Substitutions in a nanobody against a bacterial thioredoxin family protein

The target is a bacterial thioredoxin family protein: MKQRKRILGGLAGAALIVSSTTAIAQANREESIYPEPEVAPKEIKAALAKAGREHKRVILDFGGDWCGDCRVLDRFFHQEPNASLVKAHFVLVHVNIGQFDRNQEIAKQYGVPLAKGVPALAVLDAKGHPVFSQKQGEFESMRKMDPASVTQFLKRWKR

The starting nanobody, numbered sequentially along the chain, is: EVQLVESGGGVVQPGRSLRLSCAASGFTFSKYSMHWVRQAPGKGLEWIGNIFPGGYIKYNPSLKSLVTISRDDSTNTLYLQMNSLRAEDTAIYYCARARWYYARGEYEFYILSWGKGTLVTVSS

A model of the two together, with the target as the first chain:
Amino acid sequence: MKQRKRILGGLAGAALIVSSTTAIAQANREESIYPEPEVAPKEIKAALAKAGREHKRVILDFGGDWCGDCRVLDRFFHQEPNASLVKAHFVLVHVNIGQFDRNQEIAKQYGVPLAKGVPALAVLDAKGHPVFSQKQGEFESMRKMDPASVTQFLKRWKR
Amino acid sequence: EVQLVESGGGVVQPGRSLRLSCAASGFTFSKYSMHWVRQAPGKGLEWIGNIFPGGYIKYNPSLKSLVTISRDDSTNTLYLQMNSLRAEDTAIYYCARARWYYARGEYEFYILSWGKGTLVTVSS
Repeated sequence: MKQRKRILGGLAGAALIVSSTTAIAQANREESIYPEPEVAPKEIKAALAKAGREHKRVILDFGGDWCGDCRVLDRFFHQEPNASLVKAHFVLVHVNIGQFDRNQEIAKQYGVPLAKGVPALAVLDAKGHPVFSQKQGEFESMRKMDPASVTQFLKRWKR
Repeated sequence: EVQLVESGGGVVQPGRSLRLSCAASGFTFSKYSMHWVRQAPGKGLEWIGNIFPGGYIKYNPSLKSLVTISRDDSTNTLYLQMNSLRAEDTAIYYCARARWYYARGEYEFYILSWGKGTLVTVSS
């Protein structure tokens, strides 16, 4: 993973450090995948109910909009054949973890160690019992993976 | 007030190791991602890596084999272990709080708080 830095508020001999609040807000307006962190309990509850009615499983996708690998995984979820597999067999829930400072208790509840990186997945049955919990960072390097890896995962864990 | 104070810099010979520390105060250290950044003479800032709450670490790929970042939340201290130092590792090393952003296909970050830095000189 190649990372570039953009430094605002500079150190070049200046006595003043200027806050970059406006630049941060503008950068965060790029396409949003993860809803506000506080909605996660309600969205999980709704997803479990929908999965029960439709005889599907729930995928919990832990991550954040700042996470490039999370964006790649979501793109792969929405490309064929994965998009059809997701629609047919799952209810997908994006759980916003901030920058590892939000919803950590939800990840712990479902057996997902966020210390192994994001995106991190759990698959639940319609009663909320995990049938899969990502333990080893299997998806943290999505920018180096192809969509077929996601296809195999969906085929393995569908109901 | 937020304070970040780096220490452990100095003059070292090539091939040696050095451990830098950053003492943090004025915020709940355990809830923030902490970063190491360096600036070599006449060069721009180079991100070394960061450690998130909960212990997940991201490294600059070009430095990954040479550095180890850790944190001790009980003492509010961030650490950088550097091994096999080279002349090009001569720089001011900064401890920082920053936030990650993904824009235009790239990871970027903005520094919210800085330390004063500690100078490391690798002299052959």

All structures and effects on binding described here are computed by a model rather than measured.

Trial 1 changes glutamate 108 to alanine in the nanobody's CDR3 loop, and predicted affinity rises. Glu108 forms a salt bridge with target Arg6, whereas Ala108 lies against target Ile7. The pose shifts, with binder Tyr102 reaching target Arg143 and binder Phe52 leaving target Gln99. The smaller, neutral residue may permit a fit worth more than the salt bridge. This variant becomes the parent, the design on which the next substitution is made.

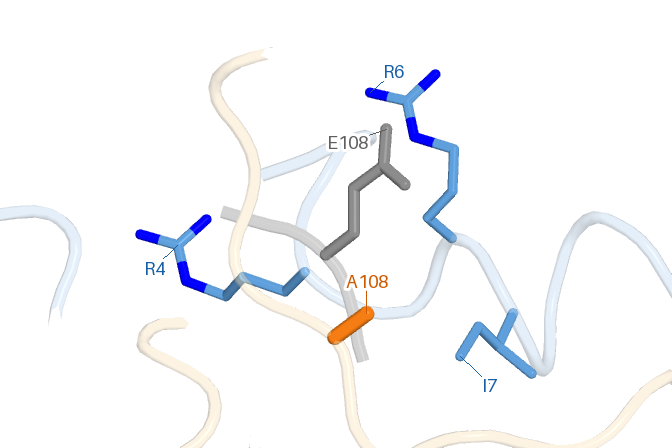
Glutamate 108 to alanine, with the old side chain in gray, the new one in orange, and target Arg4, Arg6 and Ile7 in blue. Each close-up shows one of several predicted models, with close polar atoms joined by dashes; the description keeps to bonds found in a majority of the models.

In trial 2, tyrosine 107 to arginine in CDR3 ranks far worse than the parent. Tyr107 contacts target Trp66 through Asp69 as well as Arg143, and hydrogen bonds to Gly68 and Asp69. The model cannot place the arginine variant reliably. A positive charge so near target Arg143 is plausibly repelled.

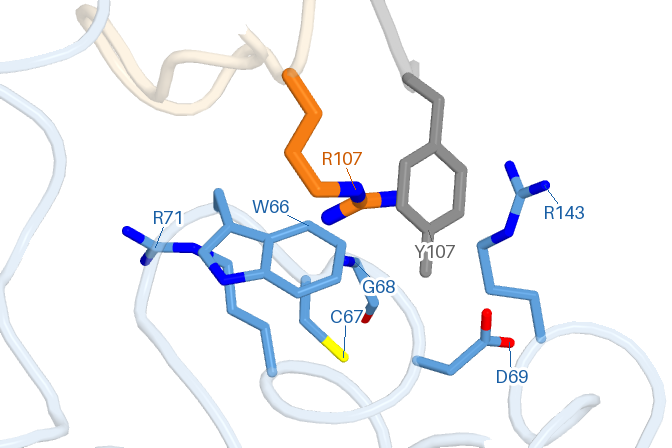
Tyrosine 107 to arginine, overlaid on the parent's pose beside target Trp66, Gly68, Asp69 and Arg143.

Trial 3 converts arginine 104 to tyrosine in CDR3, and predicted binding is greatly reduced. Arg104 hydrogen bonds to target Glu30 through its backbone, while the variant has no dependable pose. Tyrosine could in principle make the same bond, so this contact does not explain the loss.

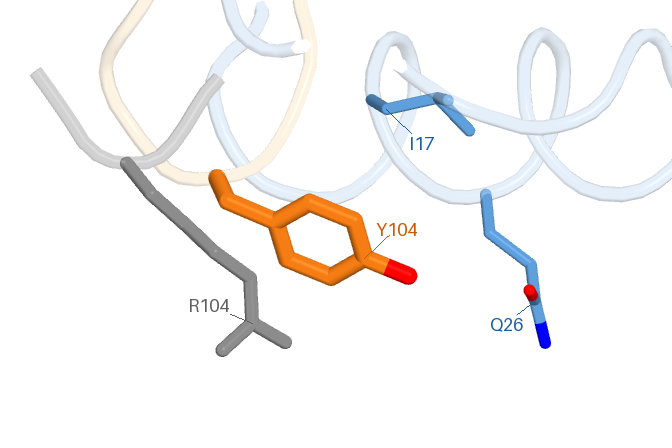
Arginine 104 to tyrosine, with target Ile17 and Gln26.

With tyrosine 56 to threonine in CDR2, trial 4 comes out far behind in the prediction. Tyr56 rests against target Phe100, Ala115, Lys116 and Gly117 and hydrogen bonds to Glu140. The variant's placement is uncertain, but threonine is probably too short to cover that surface and reach the glutamate.

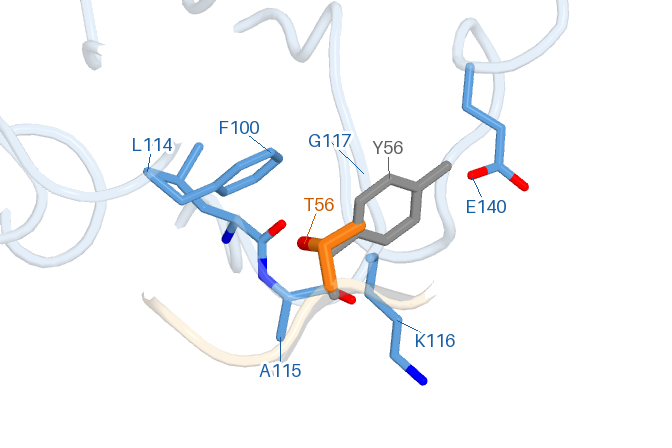
Tyrosine 56 to threonine, overlaid on the parent's pose among target Phe100, Ala115, Lys116, Gly117 and Glu140.

Trial 5 changes alanine 103 to valine in CDR3, and the design ranks better. Ala103 only grazes target Glu30, while Val103 sits against Ala27 in a target helix. The pose adjusts, and binder Tyr110 gains contact with target Ser19. Valine's extra nonpolar bulk appears to suit the helix surface, and the substitution is carried forward.

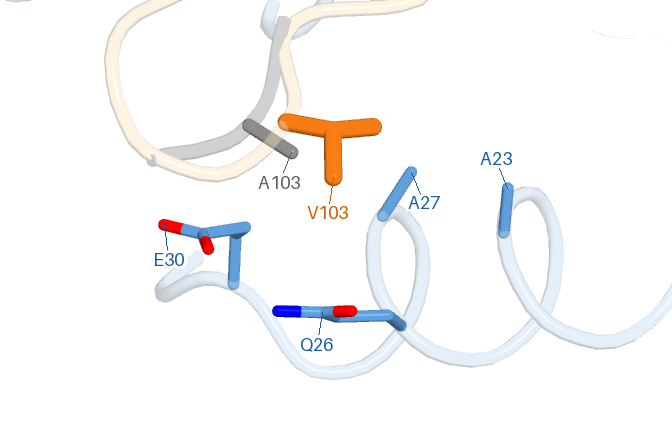
Alanine 103 to valine, with target Ala23, Gln26, Ala27 and Glu30.

In trial 6, glutamate 106 to aspartate in CDR3 leaves predicted binding essentially unchanged. Glu106 has no consistent partner, whereas Asp106 touches target Leu16, and the variant regains the backbone bond from binder Arg104 to target Glu30. These contacts bring no clear benefit, and the parent keeps glutamate.

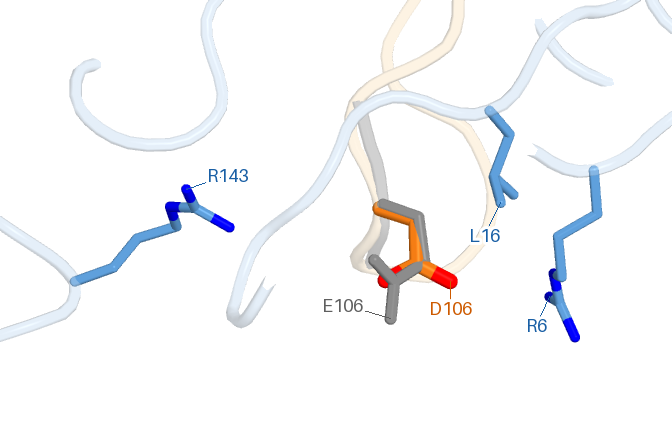
Glutamate 106 to aspartate, with target Arg6, Leu16 and Arg143.

Trial 7 takes arginine 99 to threonine in CDR3, and predicted affinity falls steeply. Binder Arg99 lies against Gln99 in a target loop, and with threonine the model settles on no reliable arrangement. A short, branched side chain may be unable to span the distance to the glutamine.

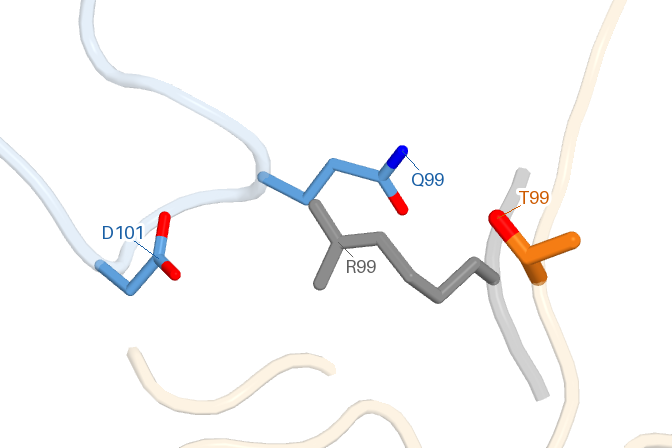
Arginine 99 to threonine, overlaid on the parent's pose near target Gln99 and Asp101.

Trial 8, alanine 108 to leucine, ranks far worse. In the current parent Ala108 contacts target Leu16, but Leu108 finds no stable partner. The pose moves, and binder Tyr110 loses target Ser19. The larger side chain seems to fit poorly in this version of the loop.

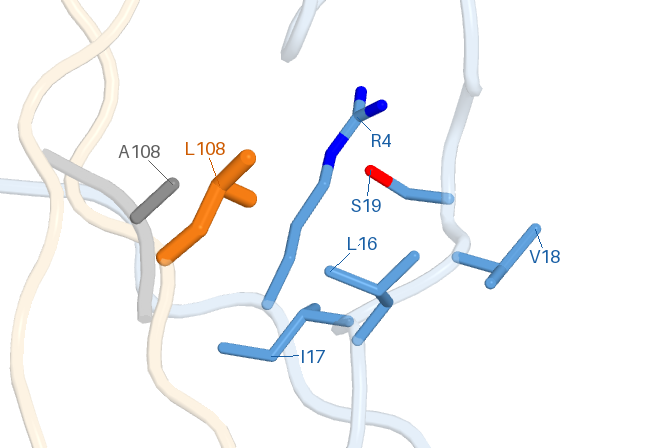
Alanine 108 to leucine, with target Arg4 and Leu16 through Ser19.

Trial 9 changes tryptophan 100 to leucine in CDR3, making the nanobody much less likely to bind, by the model. Trp100 touches target Ala15 and Trp66, and its backbone hydrogen bonds to target Gln99. The variant cannot be positioned with confidence. Leucine probably lacks the broad, flat surface needed to bridge these separate target segments.

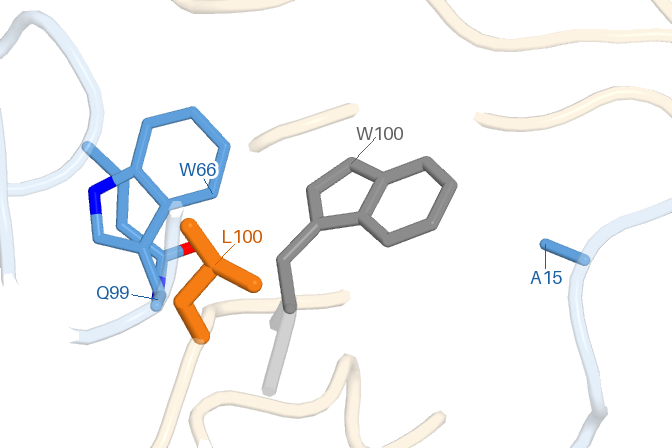
Tryptophan 100 to leucine, overlaid on the parent's pose with target Ala15, Trp66 and Gln99.

In trial 10, phenylalanine 109 to proline in CDR3 sharply reduces predicted binding. Phe109 lies against target Ala15 and Ile17, and its backbone pairs with those of target Leu16 and Val18. No convincing pose emerges for the variant. Proline has no amide hydrogen and restricts the backbone, so it likely disrupts the pairing in addition to removing the aromatic ring.

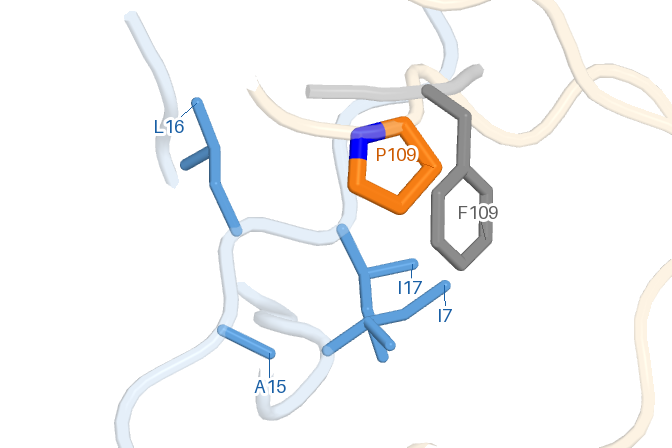
Phenylalanine 109 to proline, with target Ile7, Ala15, Leu16 and Ile17.

Trial 11 converts tyrosine 107 to aspartate and comes out ahead in the prediction. Asp107 gives up the ring's packing and the bonds to target Asp69, but keeps hydrogen bonds to the backbones of target Leu16 and Gly68 and adds a salt bridge with target Arg143. Elsewhere, binder Arg104 bonds to target Glu30 and binder Glu106 meets target Leu16. Together with the arginine result, this suggests that complementing the charge of Arg143 matters more here than bulk. Asp107 joins the parent.

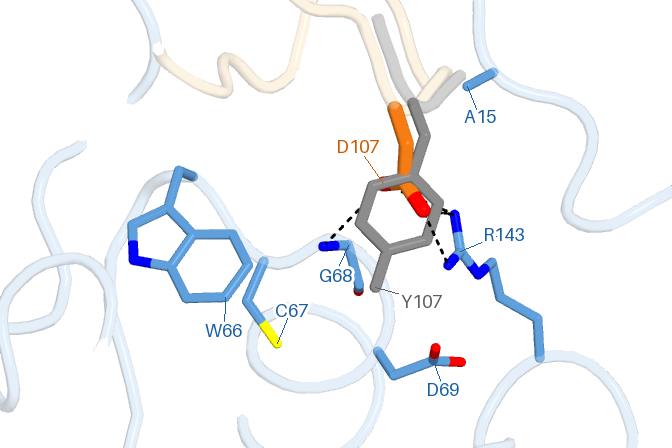
Tyrosine 107 to aspartate, with target Trp66, Gly68, Asp69 and Arg143.

Trial 12, tyrosine 110 to serine in CDR3, ranks about level with the parent. Tyr110 contacts target Val18, Ser19 and Ile24, whereas serine only brushes Ile24, and binder Leu45 loses target Ile17. The ring's contacts apparently contribute little on balance. The substitution is not retained.

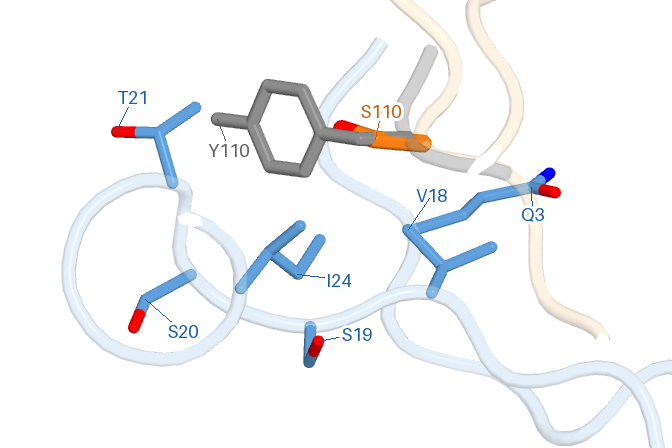
Tyrosine 110 to serine, with target Val18, Ser19 and Ile24.

Trial 13 changes tyrosine 101 to arginine in CDR3, and predicted affinity falls. Tyr101 covers Ile24 and Ala27 on the target helix. In a shifted pose, arginine keeps Ala27 and hydrogen bonds to target Asn28 but loses Ile24. The polar bond seems not to repay the lost hydrophobic contact.

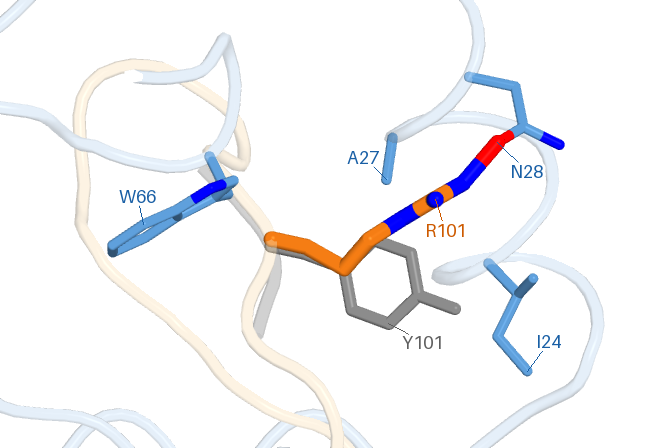
Tyrosine 101 to arginine, with target Ile24, Ala27, Asn28 and Trp66.

Trial 14 repeats alanine 108 to leucine, now beside Asp107, and predicted binding is about unchanged. Leucine keeps alanine's contact with target Leu16 and adds Val18. As the pose shifts, binder Val103 reaches target Gln26 and binder Ile111 and Trp114 reach target Ile7, while Asp107 loses its bond to target Gly68. These gains and losses may cancel, and the contrast with trial 8 suggests that tolerance for bulk depends on the neighboring residue. The parent keeps alanine.

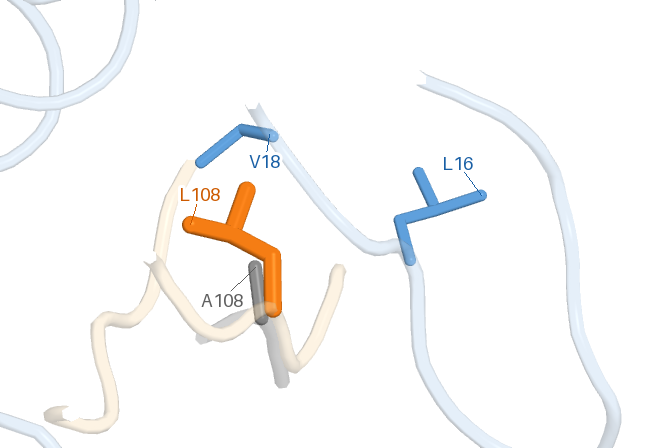
Alanine 108 to leucine, with target Leu16 and Val18.

In trial 15, arginine 99 to asparagine ranks worse. Arginine rests against target Gln99, which asparagine scarcely reaches. As with threonine, insufficient length is a plausible cause, although both substitutions also remove a positive charge.

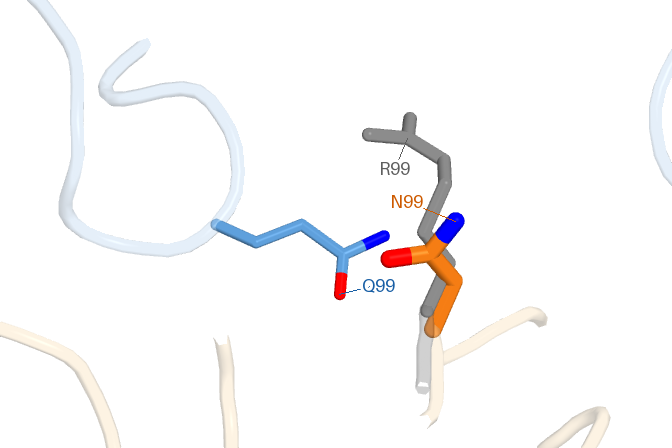
Arginine 99 to asparagine, with target Gln99.

Trial 16 converts phenylalanine 109 to serine, and the variant comes out far behind in the prediction. Serine preserves the backbone pairing with target Leu16 and Val18 and still touches Ile17, but loses the ring's packing against Ala15 and Leu16. In the binder framework, Leu45 trades target Ile17 for Lys5, Trp114 also meets Lys5, and Val37 meets target Ile7. Binder Arg104 loses a hydrogen bond to target Gln26. Backbone pairing alone thus appears insufficient without the large hydrophobic side chain.

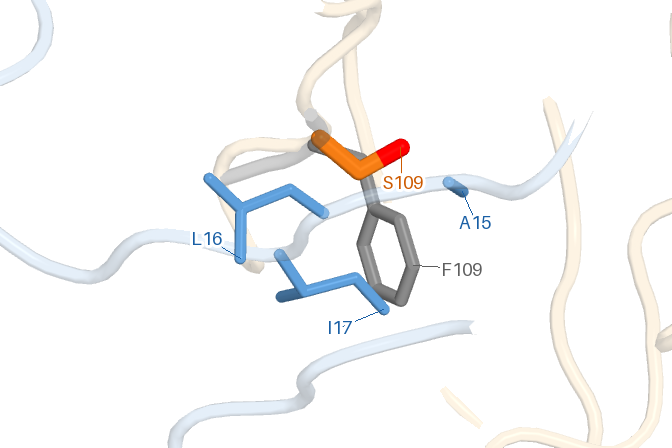
Phenylalanine 109 to serine, with target Ala15, Leu16 and Ile17.

The best design is that of trial 11, which combines glutamate 108 to alanine, alanine 103 to valine and tyrosine 107 to aspartate. It ranks far better than the start, and its interface is predicted with confidence. Its sequence is: EVQLVESGGGVVQPGRSLRLSCAASGFTFSKYSMHWVRQAPGKGLEWIGNIFPGGYIKYNPSLKSLVTISRDDSTNTLYLQMNSLRAEDTAIYYCARARWYYVRGEDAFYILSWGKGTLVTVSS

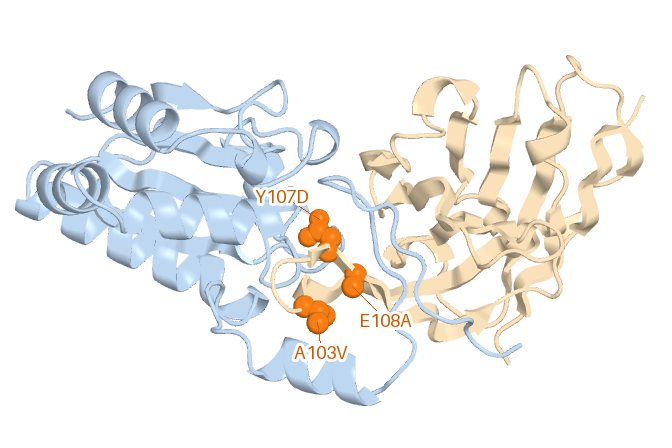
The whole final complex, with the target in pale blue, the binder in pale orange and the side chains that differ from the start as orange spheres.

Against this target, the predictions favor an interface carried by CDR3 with support from CDR2. They favor aromatic side chains at four binder positions: Tyr56 against target Phe100 and Ala115 through Gly117, Trp100 between target Ala15 and Trp66, Tyr101 on target Ile24 and Ala27, and Phe109 along target Ala15 through Ile17, with its backbone free to pair. They also prefer an acidic residue at binder position 107 facing target Arg143, a modest hydrophobic one such as valine at 103, a small neutral one at 108, and arginine at 99 and 104, although the reason at 104 is unclear.

Aspartate at binder position 106 and serine at 110 are tolerated without predicted gain. The changes to avoid, by the model, are shrinking the side chains at 56, 99, 100 or 109, placing arginine at 101 or 107, and putting proline in the paired backbone at 109. Leucine at 108 is neutral at best and costly when its neighbor is Tyr107.